# An antibody Fv against a grass phosphatase-domain protein

The target is a tyrosine specific protein phosphatases domain-containing protein from Poaceae, possibly a single domain of it.

Target sequence: MGISKVTGIAATALLVSSLALRQAGVRAAATAPILATSCVAYVVTVASHTAVNVPWILGKTPSGRFPLWSSVLFGPFLMLARTYAKVKRFLRKENVYDEIAQGLYLGGWPFMAKHLPPGDPSVVDCTCELPRSSFVKVDEYVCLATWDTRAPLPSQIEFAARWACEKRAQGKPVYVHCAFGKVMEEVPVSCAQF

Starting Fv, with heavy chain (HC) and light chain (LC) each numbered sequentially: VH: QVQLVQSGAEVKKPGASVKVSCKASGYDFLLGNIQWVRQAPGQGLEWMGEINPYADEPEYTENFKDRVTMTRDTSTSTVYMELSSLRSEDTAVYYCARLLLDPEKGKLYAVWGQGTLVTVSS VL: DIQMTQSPSSLSASVGDRVTITCGASENINNRLNWYQQKPGKAPKLLIYGASNLADGVPSRFSGSGSGTDFTLTISSLQPEDFATYYCQNMYSSPKTFGQGTKVEIK

Folding the sequences together gives this model.
Amino acid sequence: MGISKVTGIAATALLVSSLALRQAGVRAAATAPILATSCVAYVVTVASHTAVNVPWILGKTPSGRFPLWSSVLFGPFLMLARTYAKVKRFLRKENVYDEIAQGLYLGGWPFMAKHLPPGDPSVVDCTCELPRSSFVKVDEYVCLATWDTRAPLPSQIEFAARWACEKRAQGKPVYVHCAFGKVMEEVPVSCAQF
Amino acid sequence: QVQLVQSGAEVKKPGASVKVSCKASGYDFLLGNIQWVRQAPGQGLEWMGEINPYADEPEYTENFKDRVTMTRDTSTSTVYMELSSLRSEDTAVYYCARLLLDPEKGKLYAVWGQGTLVTVSS
Amino acid sequence: DIQMTQSPSSLSASVGDRVTITCGASENINNRLNWYQQKPGKAPKLLIYGASNLADGVPSRFSGSGSGTDFTLTISSLQPEDFATYYCQNMYSSPKTFGQGTKVEIK
């Protein structure tokens, strides 16, 4: 199920709930946050749709941080994305990363230091909804903001490939990650196209 | 070819600030970090910090972190190093530098700016 | 912070001599070490990267060795153009500190 469908269902459920509470006599001040959350969820639904595909709308910076305006506006979505990624990691019990070539690793979002491959890797982050963790140094990081299960733009892939080649020549391992890692029989294209 | 061209020598009084530029050409400016290194007369090399021009975020040595600011301008492919509250001990040649990969040979090489002499005298 | 300690601080040698300079790191730097040569009035020049890889355009008489915390730059047959000051640099983590330098003088 795509992120656009999931968020669209959630947004509709929130809208219906807000309207039902208003009909039951609940004050507008109490239902307004629910309606606002529904509106934001619809924005995410549209931005993540394949025909629109606007991952930059979440405001993730090239350094992997979410500015205050984004954290406030998209907060519920961003927190759910982090929570879902953590829960899925726990439930699937798979390796966080795998070495797919000498010094090149592919995997999921590193939210603990042990999730990084050994050797102080340079990191290519292919997510738009997950932050750069504090143990990932910004001087060894690039972000190709991408909706989950989508490929980065060809120009982003070319840049990241050149960047990774330079880092590999310097002796750095390179870690490319998406939200959940390697479990993709169809195209988790962002991680696999290196 | 790949070049880093720095701004000219400067003479400053104690307490002033200096901003040294380093213009990159001949490669994709966003690809790699640019470091700043200084050398006082007759002394060794001192690493000041570096900037990731893609993320526009620097890292500084603890000794300089309260006085130094590194920035970049992608439209001109230029990095800047600004050092404030200058002291006589800050008299040095300031270099910018970056490592690059020669894709044909598969070997790294370094490109250094020509250096910028900053003299702090009363 | 990782401290880089070079030895010796200076040396004198004759043309044709084998010269060895050492660099010690205060902790393991995973062979992420560069060697530079600097002549008076000029910017440094990269000689060795990754502890042992010869940089582009550098003569084969230069070599690097070592691992972990102990690294060595070797000049197999010293030439007149090799008198200079040599520096090691930690490339593993910030701050990417330099050694104190080793001045090589030709007798």

Every structure and outcome here is a computational prediction, and none comes from an assay.

## The helical face and the CDR-H2 edge

Predicted binding after HC D28I and L108F remains comparable, so the starting design stays the template, the best design so far. In CDR-H1, isoleucine trades a salt bridge with target Arg162 for packing against it, and still meets Phe159. In CDR-H3, phenylalanine keeps leucine's contacts with target Ala169 and Gln170 and adds Glu166.

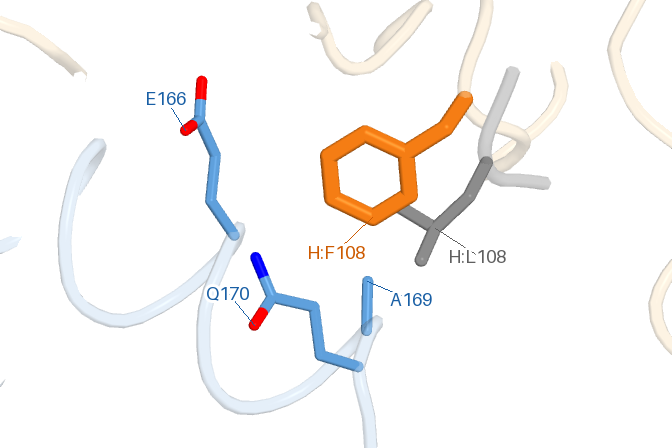
HC L108F beside target Glu166, Ala169 and Gln170, with the old side chain gray, the new one orange and target residues blue. The close-ups each come from a single predicted structure, whose polar contacts are dashed; the text follows the consensus of the predictions, so the two can differ.

With HC Y54V and LC M91H in place, the candidate is predicted to outperform the template and replaces it. In CDR-H2, valine gives up tyrosine's contact with target Pro62 and its hydrogen bond to the Cys143 backbone, but still packs against hydrophobic Val142 and Phe159. LC His91 grazes target Gln170, where methionine had no stable contact. Either mutation could account for the gain.

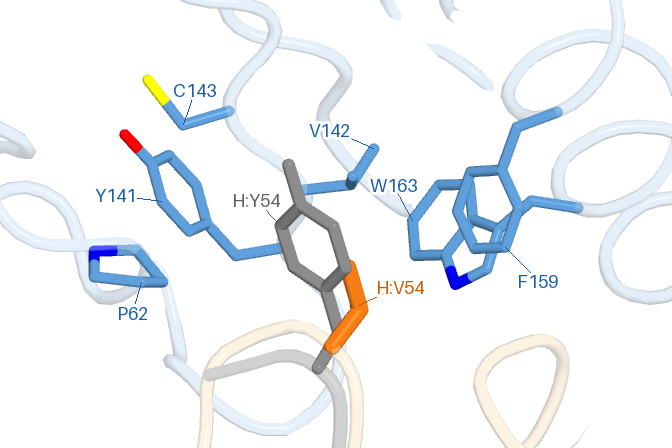
HC Y54V among target Pro62, Val142, Cys143 and Phe159.

Modelling HC N52S with V54Y gives impaired binding. Tyrosine recovers its earlier contacts, but serine loses asparagine's packing on target Asp139 and its hydrogen bonds to the Val138 and Tyr141 backbone. The shorter side chain probably cannot reach them.

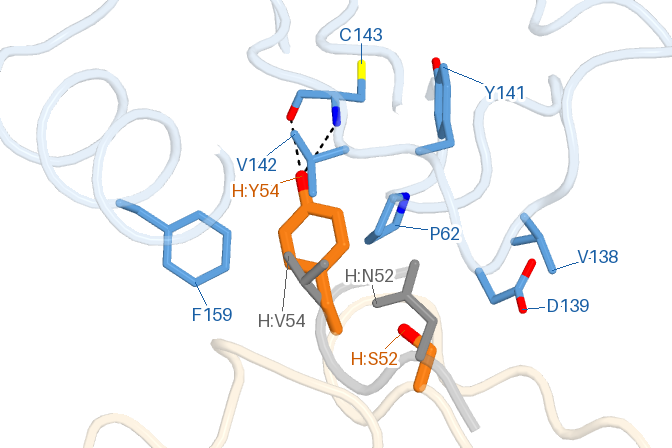
HC V54Y and N52S near target Val138, Asp139, Tyr141 and Phe159.

HC L31G with L101F is predicted to be strongly unfavorable, and no reliable complex emerges. HC Leu31 covers target Phe159, Arg162, Trp163 and Glu166 in the template, while HC Leu101 lies against Cys165, Glu166 and Ala169. Glycine has no side chain to cover that helical surface, a plausible but unisolated cause.

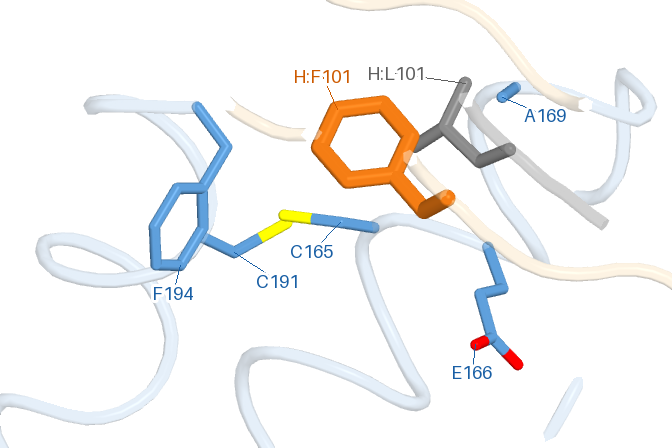
HC L101F with target Cys165, Glu166 and Ala169.

HC E57A with L100P is a probable improvement in the model, and both mutations enter the template. Alanine keeps contact with target Val138 while shedding glutamate's hydrogen bond to Ser63 and salt bridges to Arg65 and Arg132. Proline only brushes target Glu166, where leucine made no lasting contact. The contacts do not explain the gain, though proline may stiffen CDR-H3.

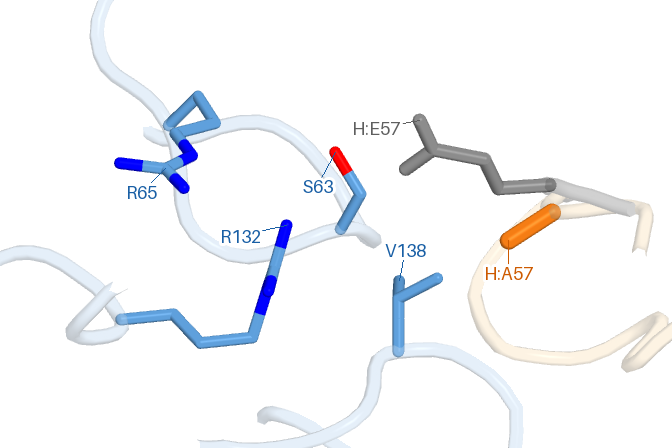
HC E57A near target Ser63, Arg65, Arg132 and Val138.

## The helix end and neighboring loops

Predicted binding deteriorates sharply after HC R98S and L108S. The salt bridge from HC Arg98 to target Glu166 disappears, and packing on Ala169 and Gln170 dwindles to a slight touch on Gln170. Serine offers neither the charge nor the nonpolar bulk these sites appear to need.

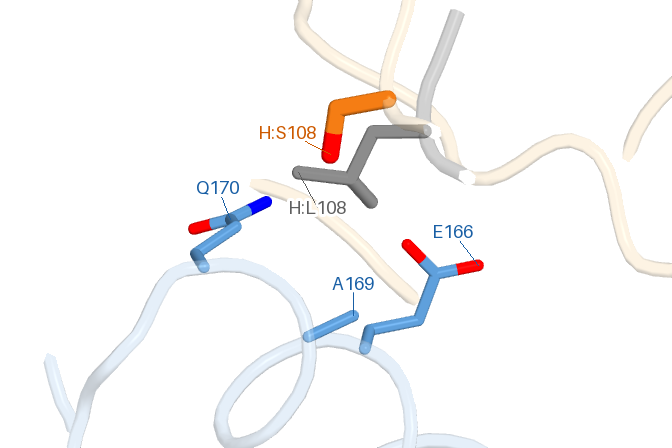
HC L108S opposite target Glu166, Ala169 and Gln170.

Carrying HC N52L, HC A55S and LC R32Q, the candidate is expected to underperform the template. HC Leu52 packs against target Asp139 and Trp163 but cannot make asparagine's hydrogen bonds, while HC Ser55 settles against Ser63. In CDR-L1, glutamine removes a positive charge near target Lys172 and keeps the hydrogen bond to the Gly171 backbone, but loses the one to Gly119. Lost backbone bonding may outweigh the new packing.

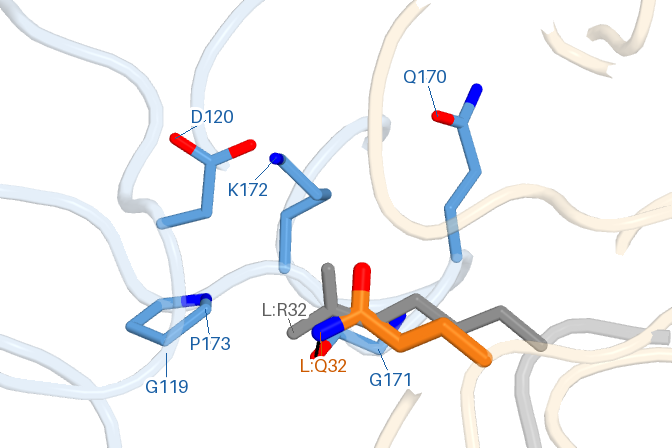
LC R32Q beside target Gly119, Gly171 and Lys172.

The model gives weaker binding for HC N33S, HC L108I and LC Y49H. In CDR-H1, serine loses asparagine's hydrogen bond to the target Asp139 backbone, the clearest change. Isoleucine retains the packing on target Ala169 and Gln170, and the framework histidine, like the tyrosine before it, only skims Ala169.

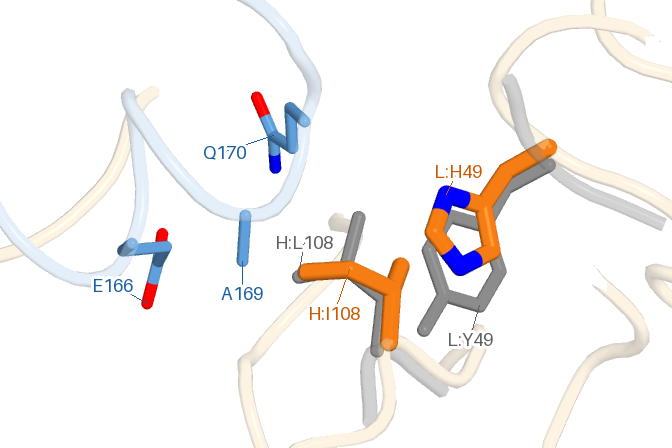
HC L108I and LC Y49H around target Glu166, Ala169 and Gln170.

HC D28A with LC Y92L is computed to be unfavorable. Alanine loses aspartate's contact with target Phe159 and hardly reaches Arg162. In CDR-L3, leucine sits as lightly on target Asp120 and Lys172 as tyrosine does. Since isoleucine was tolerated at HC 28, reach may matter more there than charge.

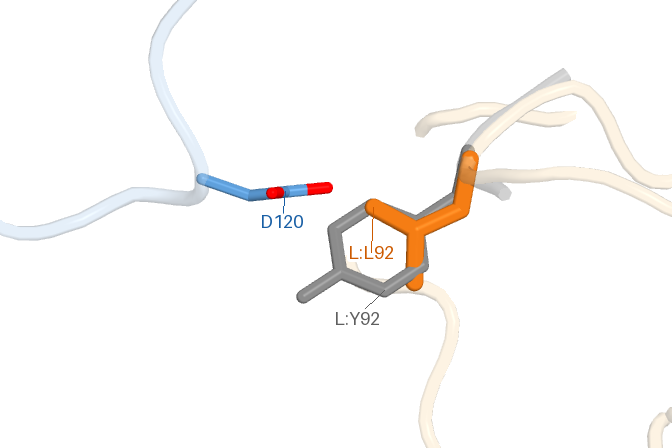
LC Y92L next to target Asp120.

## The hydrophobic contacts and their surroundings

HC L30Y with L101R is a probable severe impairment, and the model finds no dependable binding arrangement. The leucines being replaced pack against target Phe159 and against Cys165 and Glu166, respectively. Both replacements are larger and more polar, and either might disrupt the fit.

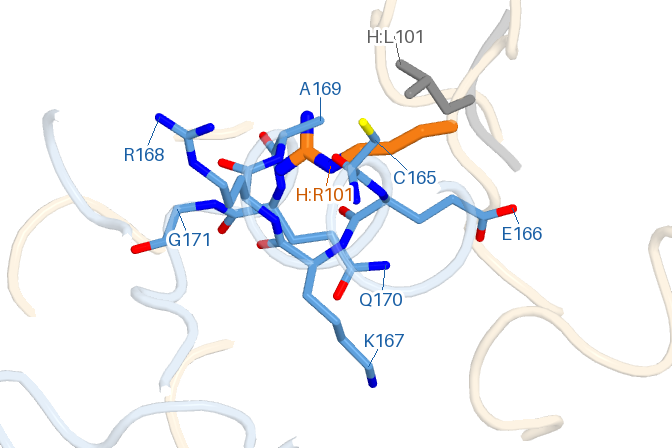
HC L101R, overlaid on the template's pose, near target Cys165, Glu166 and Ala169.

Modelled binding after HC L101W and LC R32N remains comparable, and the template is unchanged. Tryptophan packs on target Glu166 and Ala169 instead of Cys165 and Glu166, so bulk alone is unlikely to explain the earlier losses involving HC 101. Asparagine gives up arginine's hydrogen bonds to target Gly119 and Gly171 but also removes the like charge near Lys172. These effects may offset each other.

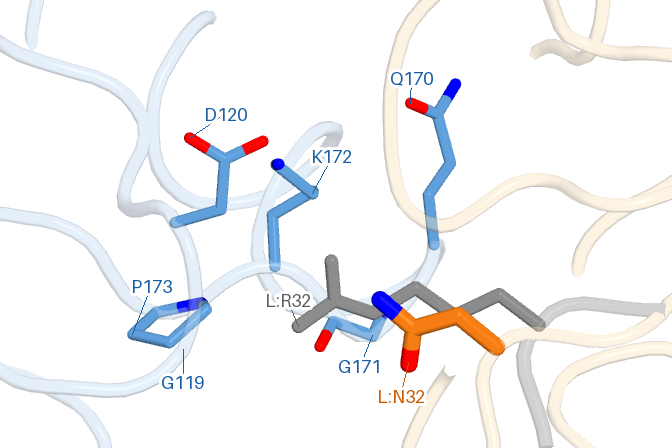
LC R32N near target Gly119, Gln170, Gly171 and Lys172.

With HC L31T and N52T, the candidate is predicted to fall far below the template. HC Thr31 makes only glancing contact with target Phe159, Arg162 and Trp163, where leucine packs. HC Thr52 loses the hydrogen bonds to target Val138 and Tyr141, and HC Asn33 also lets go of the Asp139 backbone. Threonine seems too short at both sites.

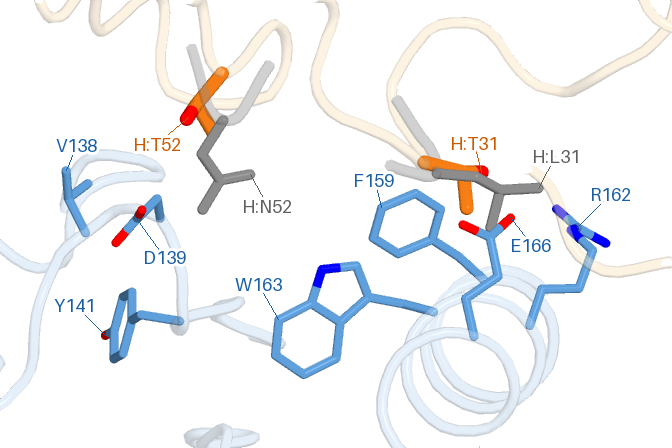
HC L31T and N52T with target Val138, Asp139, Tyr141, Phe159 and Trp163.

Model output for HC P58A, HC L99M and LC N30R shows improved binding, making this candidate the template. HC Ala58 newly grazes target Val138, and LC Arg30 reaches lightly toward Pro118, Gly119 and Pro173. Methionine stays as loosely against target Glu166 and Gln170 as leucine was. Meanwhile, HC Glu59 gains packing on target Lys137 and a hydrogen bond to the Val138 backbone. Removing the adjacent proline may permit this, though no mutation is tested alone.

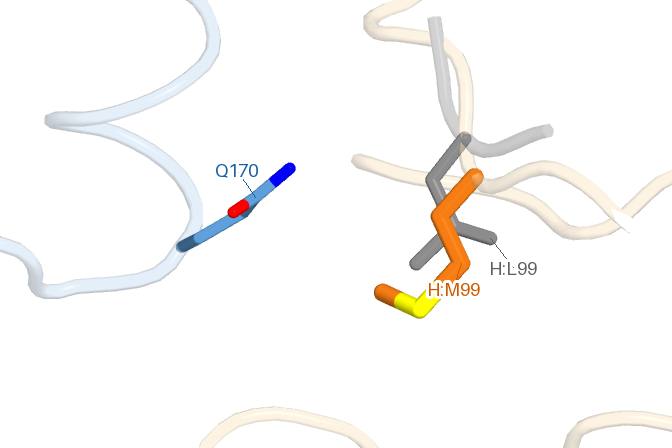
HC L99M beside target Gln170.

HC L30W with A58W is unfavorable in the prediction. HC Trp30 packs on target Phe159 as leucine does, and HC Trp58 gets no more from Val138 than alanine. HC Glu59 loses its hold on target Lys137 and Val138, suggesting that a bulky neighbor displaces it.

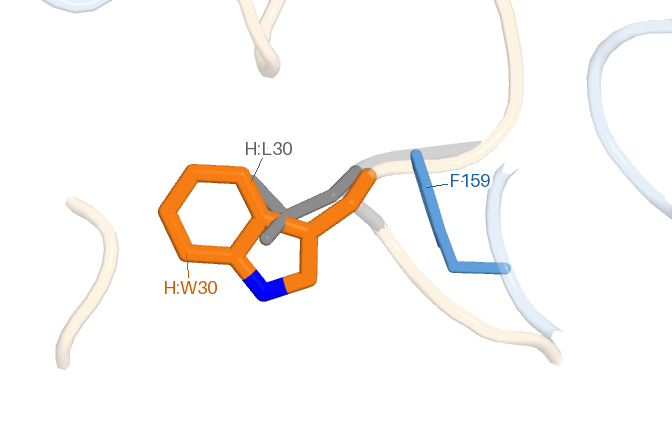
HC L30W against target Phe159.

## The resulting interface

The best design carries HC Y54V, E57A, P58A, L99M and L100P, with LC N30R and M91H. It is predicted to bind far better than the starting Fv, with a confidently modelled interface.

Final sequence: VH: QVQLVQSGAEVKKPGASVKVSCKASGYDFLLGNIQWVRQAPGQGLEWMGEINPVADAAEYTENFKDRVTMTRDTSTSTVYMELSSLRSEDTAVYYCARMPLDPEKGKLYAVWGQGTLVTVSS VL: DIQMTQSPSSLSASVGDRVTITCGASENIRNRLNWYQQKPGKAPKLLIYGASNLADGVPSRFSGSGSGTDFTLTISSLQPEDFATYYCQNHYSSPKTFGQGTKVEIK

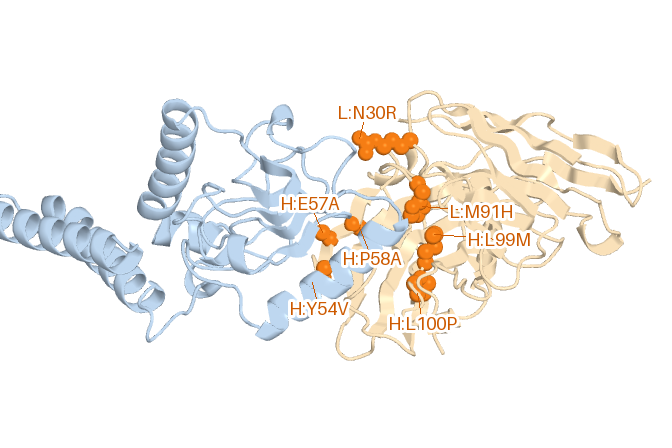
The final complex, with the target pale blue, the binder pale orange and side chains that differ from the start as orange spheres.

## What the target wants

The predictions favor nonpolar cover over the target's helical face: leucines at HC 30 and 31 against Phe159, with HC Leu31 also meeting Arg162 and Trp163, and sizeable hydrophobic residues at HC 101 and 108 around Ala169. HC Arg98 supplies the countercharge to target Glu166, and HC Asp28 pairs with Arg162.

Along target residues 137 to 141, they favor polar side chains that reach the backbone: HC Asn33, Asn52 and Glu59. Compact residues at HC 54, 57 and 58 accompany the gains. LC Arg32 bonds to the target backbone at Gly119 and Gly171 but appears replaceable.

Because mutations come in groups, each preference is an inference. The predictions argue against shrinking HC 31, 33, 98 or 108, replacing HC Asn52, placing large aromatics at HC 30 or 58, and putting arginine at HC 101.